# Nanobody variants against an actinomycete STAS domain-containing protein

Target, a STAS domain-containing protein from Actinomycetes: LVVYRYDSPLFFANAEDFLRRAEAAVAAAHHPVHWFLLNAEANVEVDLTAVDTLDLLRDRLAARGVEFTMARVKQDLHDQLAAAGFVDRVSEDRIFATLPTAVRAYAAWHREHLGGTPDGLPREILGP

Starting nanobody, numbered sequentially along the chain: EVQLVESGGGLVQAGGSLRLSCVASGITLGIYLMAWYRQPPGNERDWVATILDEYTFYADSVKGRFTVSRDNAKNTLYLQMNSLEPEDTATYYCWDFNHRIWGQGTLVTVSS

Predicted starting complex, target first:
Amino acid sequence: LVVYRYDSPLFFANAEDFLRRAEAAVAAAHHPVHWFLLNAEANVEVDLTAVDTLDLLRDRLAARGVEFTMARVKQDLHDQLAAAGFVDRVSEDRIFATLPTAVRAYAAWHREHLGGTPDGLPREILGP
Amino acid sequence: EVQLVESGGGLVQAGGSLRLSCVASGITLGIYLMAWYRQPPGNERDWVATILDEYTFYADSVKGRFTVSRDNAKNTLYLQMNSLEPEDTATYYCWDFNHRIWGQGTLVTVSS
Repeated sequence: LVVYRYDSPLFFANAEDFLRRAEAAVAAAHHPVHWFLLNAEANVEVDLTAVDTLDLLRDRLAARGVEFTMARVKQDLHDQLAAAGFVDRVSEDRIFATLPTAVRAYAAWHREHLGGTPDGLPREILGP
Repeated sequence: EVQLVESGGGLVQAGGSLRLSCVASGITLGIYLMAWYRQPPGNERDWVATILDEYTFYADSVKGRFTVSRDNAKNTLYLQMNSLEPEDTATYYCWDFNHRIWGQGTLVTVSS
């Protein structure tokens, strides 16, 4: 799991910078990465170029065995992604309302596919 | 290369306060999923607190006394420790989940 946030708007002028930084965050991990989790709180809207870049990122991550997931997608952004078909491609069960919910979903996925809980996720984060 | 460096440890009297800092270097990384752990002398490393973006989580033994916070402009994680007890004596480590790296630690000694 890599948790990432892009603190600038997602549109054509920033799309390549976003792609480069997101891939660098995954490449900098010193362990196998299974999920990439984008905290989309700062990304309130997208244009068509940014959607294409999100699809490219998702495809490149998938080639490495990394699943693209999102959290804190505001309504305007969600509607734009849905209109572009991106929500269907990612799947609603990989778009989360909160970061703790996304981390809990990752822990459940890890238990089912790899056994046990991920290192560094204490029981208190997992909640009741 | 990503590195974590803790500072702010030292000797303090029981009931006192310290603020620990953990500076992340080598990347333009926000403080999104990081934790504080501590290792008391002769014991295993215990979880203390975690920050997940705007969310914070604490071990029961430190709730209400310790506060984790961050300053992303400085790439720094903080641990404010109040009402310190002799049982809080340990080497304190920060942990970055994304890179699975530890800092080198900072020693906190609480005298009775």

All structures and changes in binding described here were predicted, not measured.

## Variant 1

Leu29Gly in CDR1 and Phe57Tyr in CDR2 raised computed binding and became the baseline. Leu29 had made no steady contact, whereas Gly29 grazed target Tyr4 and Arg5. Tyr57 kept phenylalanine's contact with target Ile125 but left Pro100. Removing the leucine may have let CDR1 settle differently, though neither swap was tested alone.

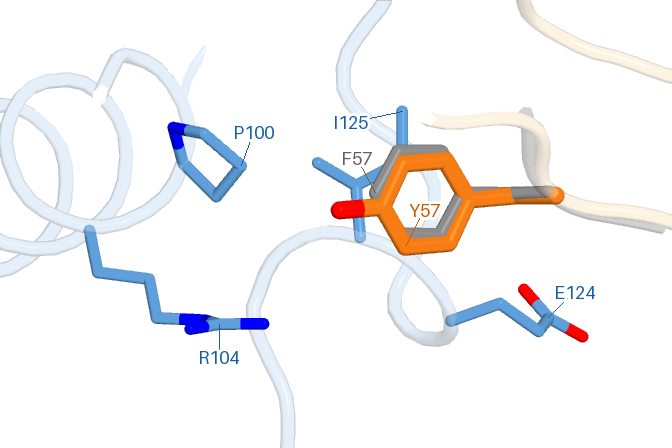
Phe57Tyr near target Pro100, Glu124 and Ile125, with the old side chain gray, the new one orange and target residues blue. Only one of the repeated predictions is pictured each time, with dashes for its possible hydrogen bonds; a bond that most other predictions lack is treated as absent in the text.

## Variant 2

Tyr32Phe and Asp53Arg had a strongly negative predicted effect. The complex could not be modelled reliably. Tyr32 had hydrogen-bonded to target Arg5, and Asp53 had formed a salt bridge with target Arg72. Removing the hydroxyl and placing a positive charge between these arginines could both have been costly.

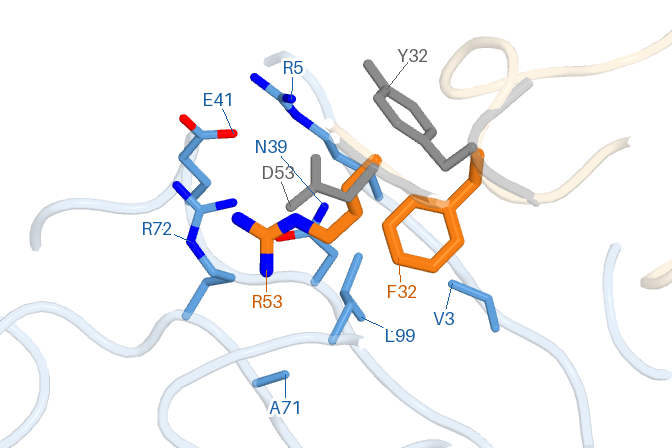
Asp53Arg and Tyr32Phe, overlaid on the baseline pose near target Arg5, Asn39 and Arg72.

## Variant 3

With Tyr32Trp and Arg100Val (CDR3), the modelled interaction got weaker. Trp32 lay against target Val3 and Arg5 but lacked the tyrosine's hydrogen bond, a possible cause. Val100 still touched target His31, although binder Asn98 lost its backbone hydrogen bond to that residue.

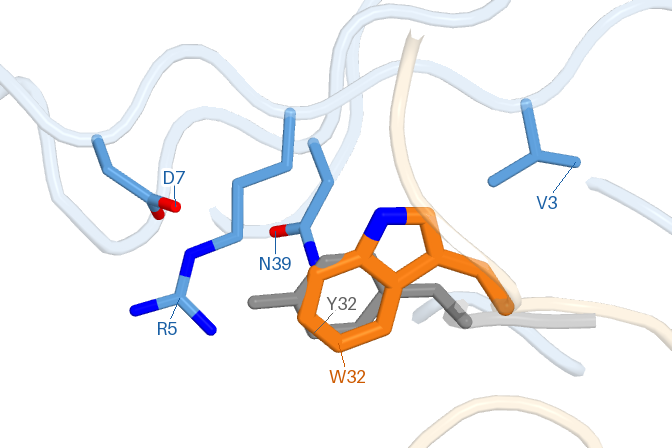
Tyr32Trp beside target Val3, Arg5 and Asn39.

## Variant 4

Thr50Val and Phe97Trp lowered computed binding. Val50 shifted from target Ile125 to Pro122. Trp97 retained phenylalanine's contacts with target Leu1, Gly120 and Leu121, reached Pro118 and Asp119, and hydrogen-bonded to the Leu1 backbone. These richer contacts did not explain the decline.

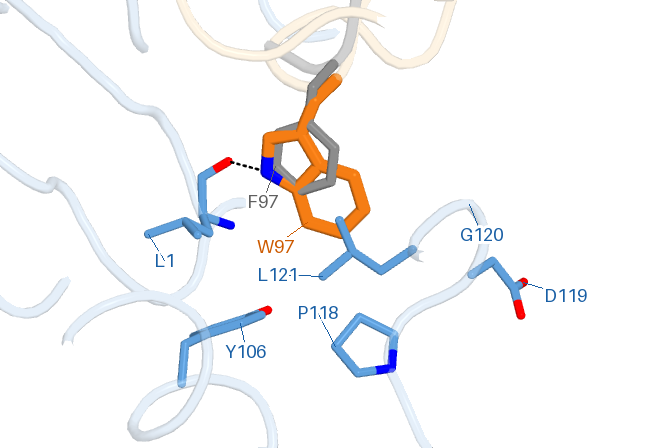
Phe97Trp among target Leu1, Pro118, Gly120 and Leu121.

## Variant 5

Ala35Val, Asp53Phe and Arg100Lys strengthened the modelled interaction and were carried forward. Val35 reached target Gly120, and Lys100 stayed against target His31. Phe53 gave up the salt bridge to target Arg72 but escaped the like charge of Glu41 and covered Val3, Arg5, Asn39 and Leu99. The added nonpolar contact may have outweighed the lost charge pair.

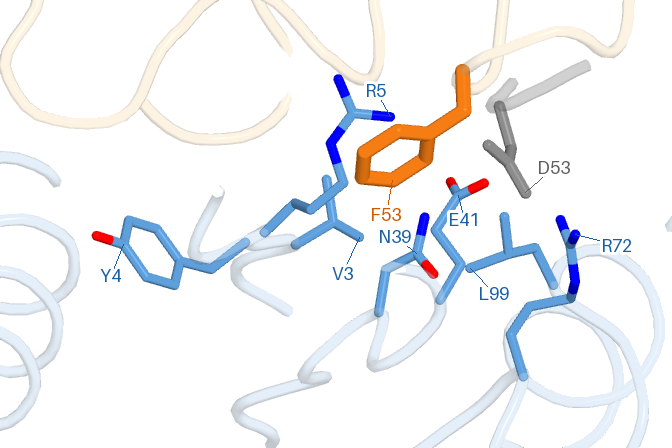
Asp53Phe among target Val3, Arg5, Asn39, Arg72 and Leu99.

## Variant 6

Leu33Glu and Phe97Gly sent computed binding sharply down. No dependable binding geometry emerged. Leu33 had lightly brushed target Val3 and Leu121, while Phe97 had rested on Leu1, Pro118 and Leu121. This greasy patch probably suited neither an added charge nor the loss of the ring.

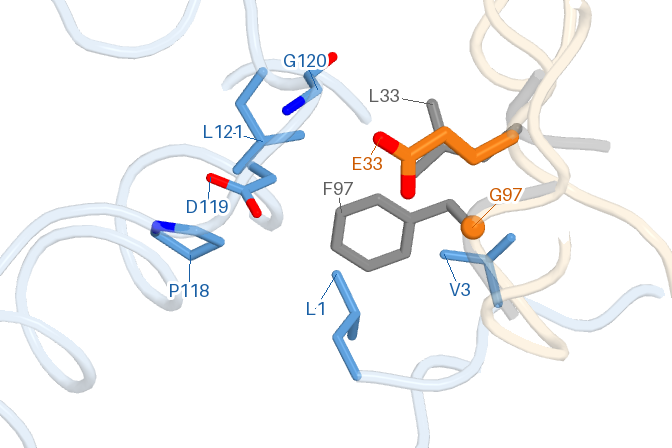
Phe97Gly and Leu33Glu, overlaid on the baseline pose near target Leu1, Val3 and Leu121.

## Variant 7

The predicted effect of Leu33Asp, Tyr57His and Asn98Arg was strongly negative. The nanobody's placement became uncertain. The swaps again put an acid near target Val3 and Leu121, shrank the ring lying on Pro122, Glu124 and Ile125, and replaced the asparagine bonded to the Val3 backbone. Any of these could have been responsible.

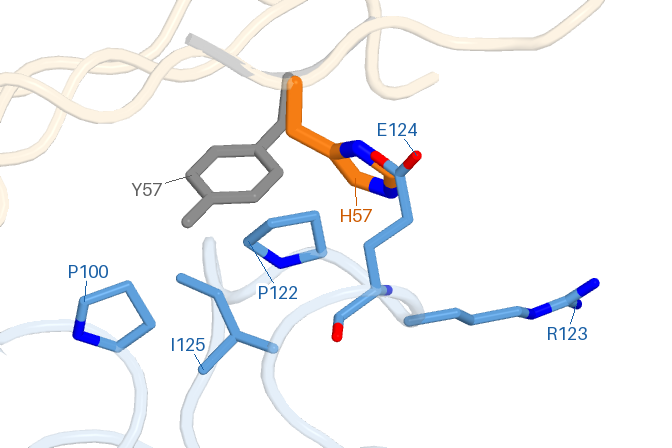
Tyr57His, overlaid on the baseline pose near target Pro122, Glu124 and Ile125.

## Variant 8

Glu54Val and Asn98Val made the modelled interaction much weaker. The model gave no trustworthy arrangement. Glu54 had paired with target Arg72, despite nearby Glu41, and Asn98 had touched target Val2 and hydrogen-bonded to the Val3 backbone. Valine's side chain can supply neither polar bond, which may explain the loss.

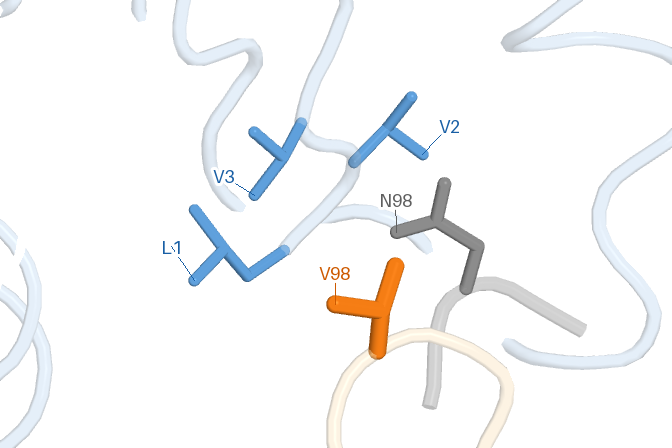
Asn98Val beside target Leu1, Val2 and Val3.

## Variant 9

Tyr32Asp and the reversion Phe53Asp raised computed binding, giving a new baseline. Both aromatic rings had lain against target Val3 and Arg5. In their place, each aspartate formed a salt bridge with Arg5 and a hydrogen bond to Asn39, and Asp53 also paired with Arg72. Binder Gly29 gained a backbone-to-backbone hydrogen bond with target Arg5. Short acids acting together appeared to suit this basic patch.

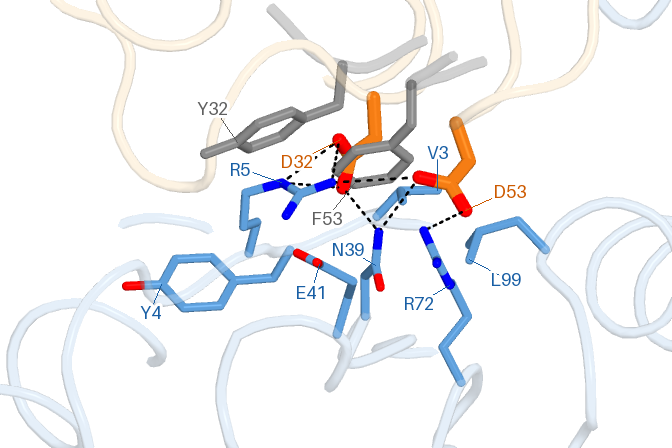
Phe53Asp and Tyr32Asp near target Arg5, Asn39 and Arg72.

## Variant 10

Tyr57Trp and Lys100Leu had a positive predicted effect and were kept. Trp57 held the tyrosine's contacts with target Glu124 and Ile125, extended to Pro100, and hydrogen-bonded to the Glu124 backbone. Leu100 touched target His31, as lysine had. The broader ring and its NH donor offered the likelier explanation, although the swaps were not separated.

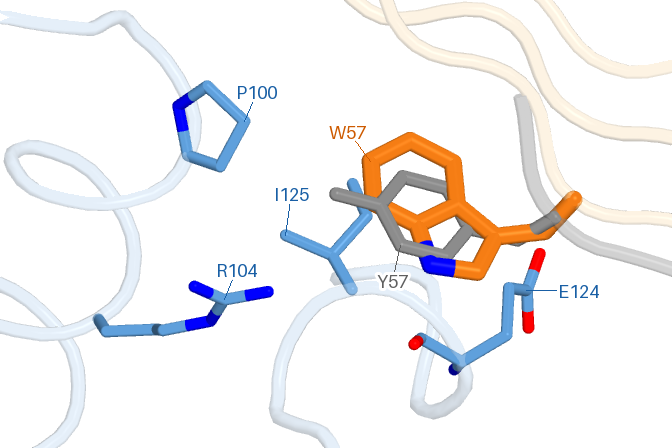
Tyr57Trp among target Pro100, Glu124 and Ile125.

## Variant 11

Computed binding fell steeply with Trp57Phe and Phe97Leu. The binding mode was left unresolved. Phenylalanine could not donate Trp57's hydrogen bond to the target Glu124 backbone, and leucine offered less surface for target Leu1, Gly120 and Leu121. Both sites may have needed their larger side chains.

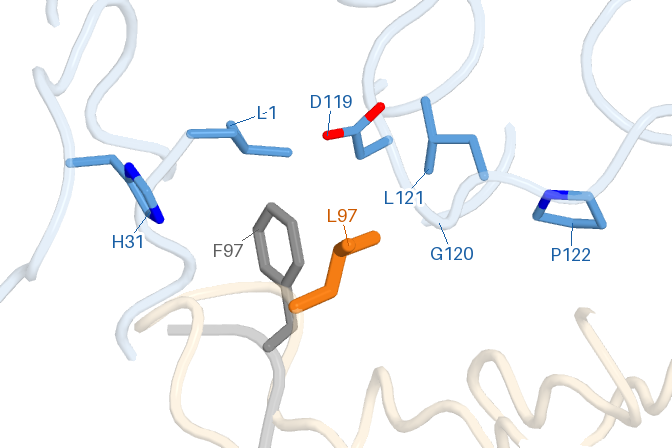
Phe97Leu near target Leu1, Gly120 and Leu121.

## Variant 12

Asp32Leu and Tyr55Ser weakened the modelled interaction. Leu32 touched target Val3, Tyr4 and Arg5 but lost the aspartate's bonds to Arg5 and Asn39, and binder Asp53 also lost its Arg5 salt bridge. Ser55 only skimmed target Pro100, where tyrosine had covered Thr98 and Pro100. Both charge pairing and ring contact probably mattered.

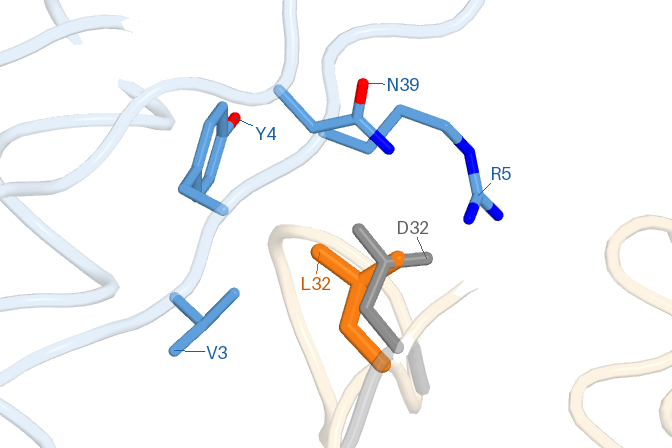
Asp32Leu beside target Val3, Tyr4, Arg5 and Asn39.

## Variant 13

For Gly29Glu with Trp57Phe, the predicted effect was large and negative. Glu29 preserved the backbone bond to target Arg5 and added contact with Tyr4. Phe57 remained on target Pro100 and Ile125 but lost Glu124, including the hydrogen bond. Together with variant 11, this suggested a preference for tryptophan, though Glu29 may have shared the cost.

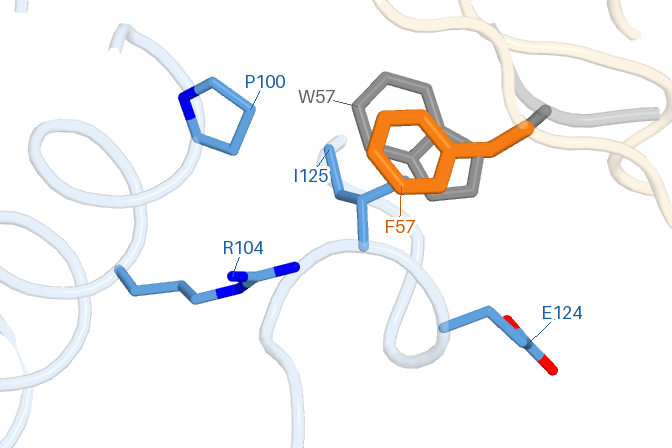
Trp57Phe near target Pro100, Glu124 and Ile125.

## Variant 14

Leu52Met, Asp53Glu and Leu100Val greatly reduced computed binding. Met52 kept target Leu99, Pro100 and Val103 but lost Ile125, while Val100 still met target His31. Glu53 retained the salt bridge to target Arg72 and bonded to the Leu99 backbone, but left Arg5 and Asn39. The longer acid seemed to fit less well between the arginines.

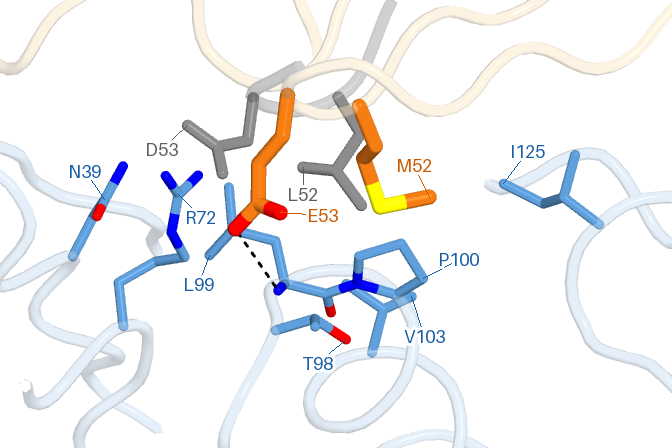
Asp53Glu and Leu52Met near target Asn39, Arg72, Leu99 and Ile125.

## Variant 15

The modelled interaction became far weaker with Gly29Arg, Tyr55Ile and His99Tyr. The chains could not be positioned with confidence. Arginine added bulk and like charge where Gly29 had bonded to the target Arg5 backbone. Isoleucine removed the ring covering target Thr98 and Pro100, and tyrosine enlarged a residue lying against target Ala28. Their separate effects were unknown.

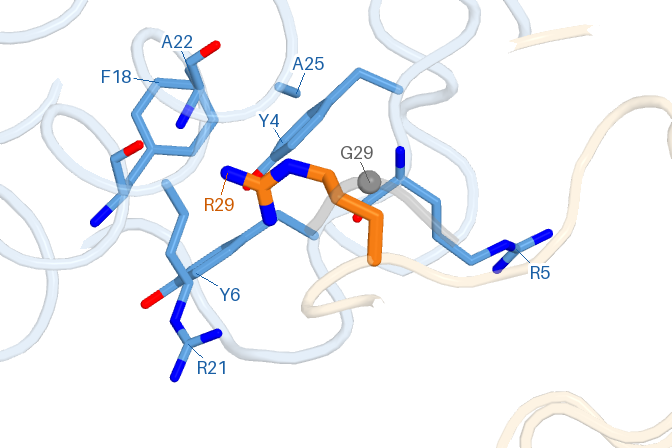
Gly29Arg, overlaid on the baseline pose near target Tyr4, Arg5 and Arg21.

## Variant 16

Thr28Pro, Gly29Leu and Gly30Arg drove computed binding far down. The predicted docking was unreliable. Thr28 had touched target Ala25, and both glycines had sat by target Arg5. A stiffer, bulkier CDR1 may have been unable to maintain its backbone bond to that arginine.

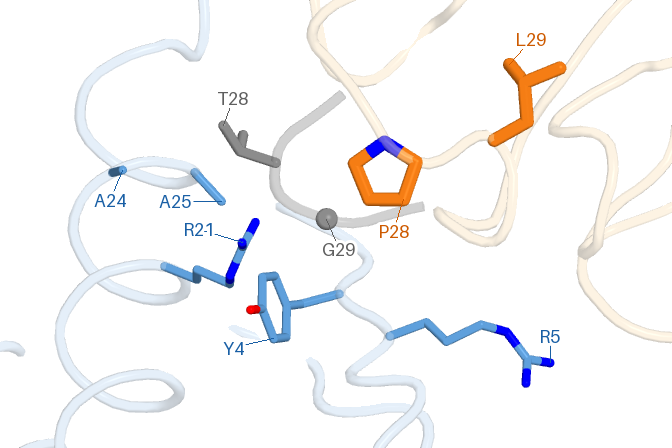
Thr28Pro and Gly29Leu, overlaid on the baseline pose near target Tyr4, Arg5 and Ala25.

## Variant 17

Gly30Tyr and Glu54Asp had a markedly negative predicted effect. Tyr30 lay against target Arg5 and hydrogen-bonded to Asp7, but binder Gly29 lost its backbone bond to Arg5, suggesting a displaced loop. Asp54 kept the salt bridge to target Arg72, yet both it and binder Asp53 now sat near the like charge of target Glu41.

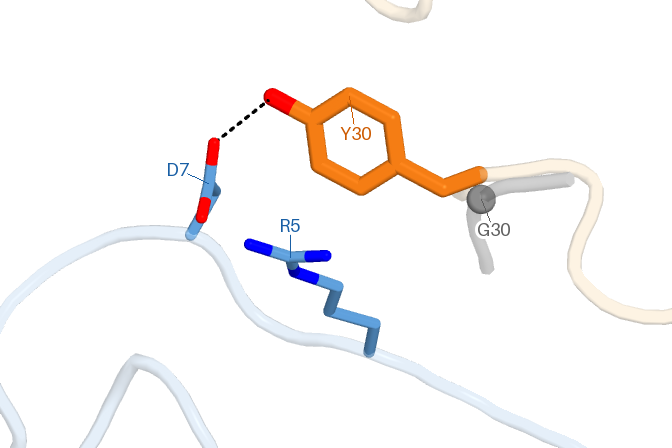
Gly30Tyr beside target Arg5 and Asp7.

## Final design and target preferences

Variant 10 was the best overall, with a confidently modelled interface and much stronger predicted binding than the start. It carried Leu29Gly, Tyr32Asp, Ala35Val, Phe57Trp and Arg100Leu.

Final sequence: EVQLVESGGGLVQAGGSLRLSCVASGITGGIDLMVWYRQPPGNERDWVATILDEYTWYADSVKGRFTVSRDNAKNTLYLQMNSLEPEDTATYYCWDFNHLIWGQGTLVTVSS

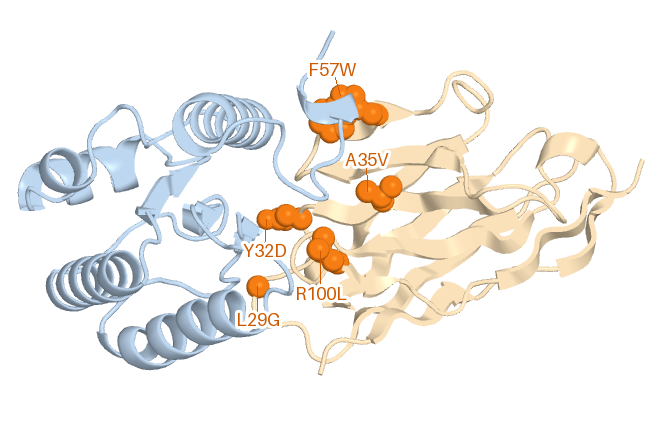
The final complex, with the target pale blue, the nanobody pale orange and side chains differing from the start as orange spheres.

The predictions favored short acids at binder positions 32 and 53, facing target Arg5, Asn39 and Arg72, with Glu54 also pairing with Arg72. They favored glycines at 29 and 30, which probably let the loop backbone approach Arg5.

On the nonpolar surface around target Pro100 and Ile125, they favored binder Leu52, Tyr55 and Trp57, the last also bonding to the Glu124 backbone. In CDR3, they favored Phe97 against target Leu1 and Leu121, and Asn98 bonded to the Val3 backbone. Binder position 100 reached target His31 with every side chain tried.

Because every swap came with others, these preferences remained inferences. The predictions argued against acids at binder position 33, arginine near the target's arginines, bulk at 29 or 30, a longer acid at 53, and smaller side chains at 55, 57 or 97.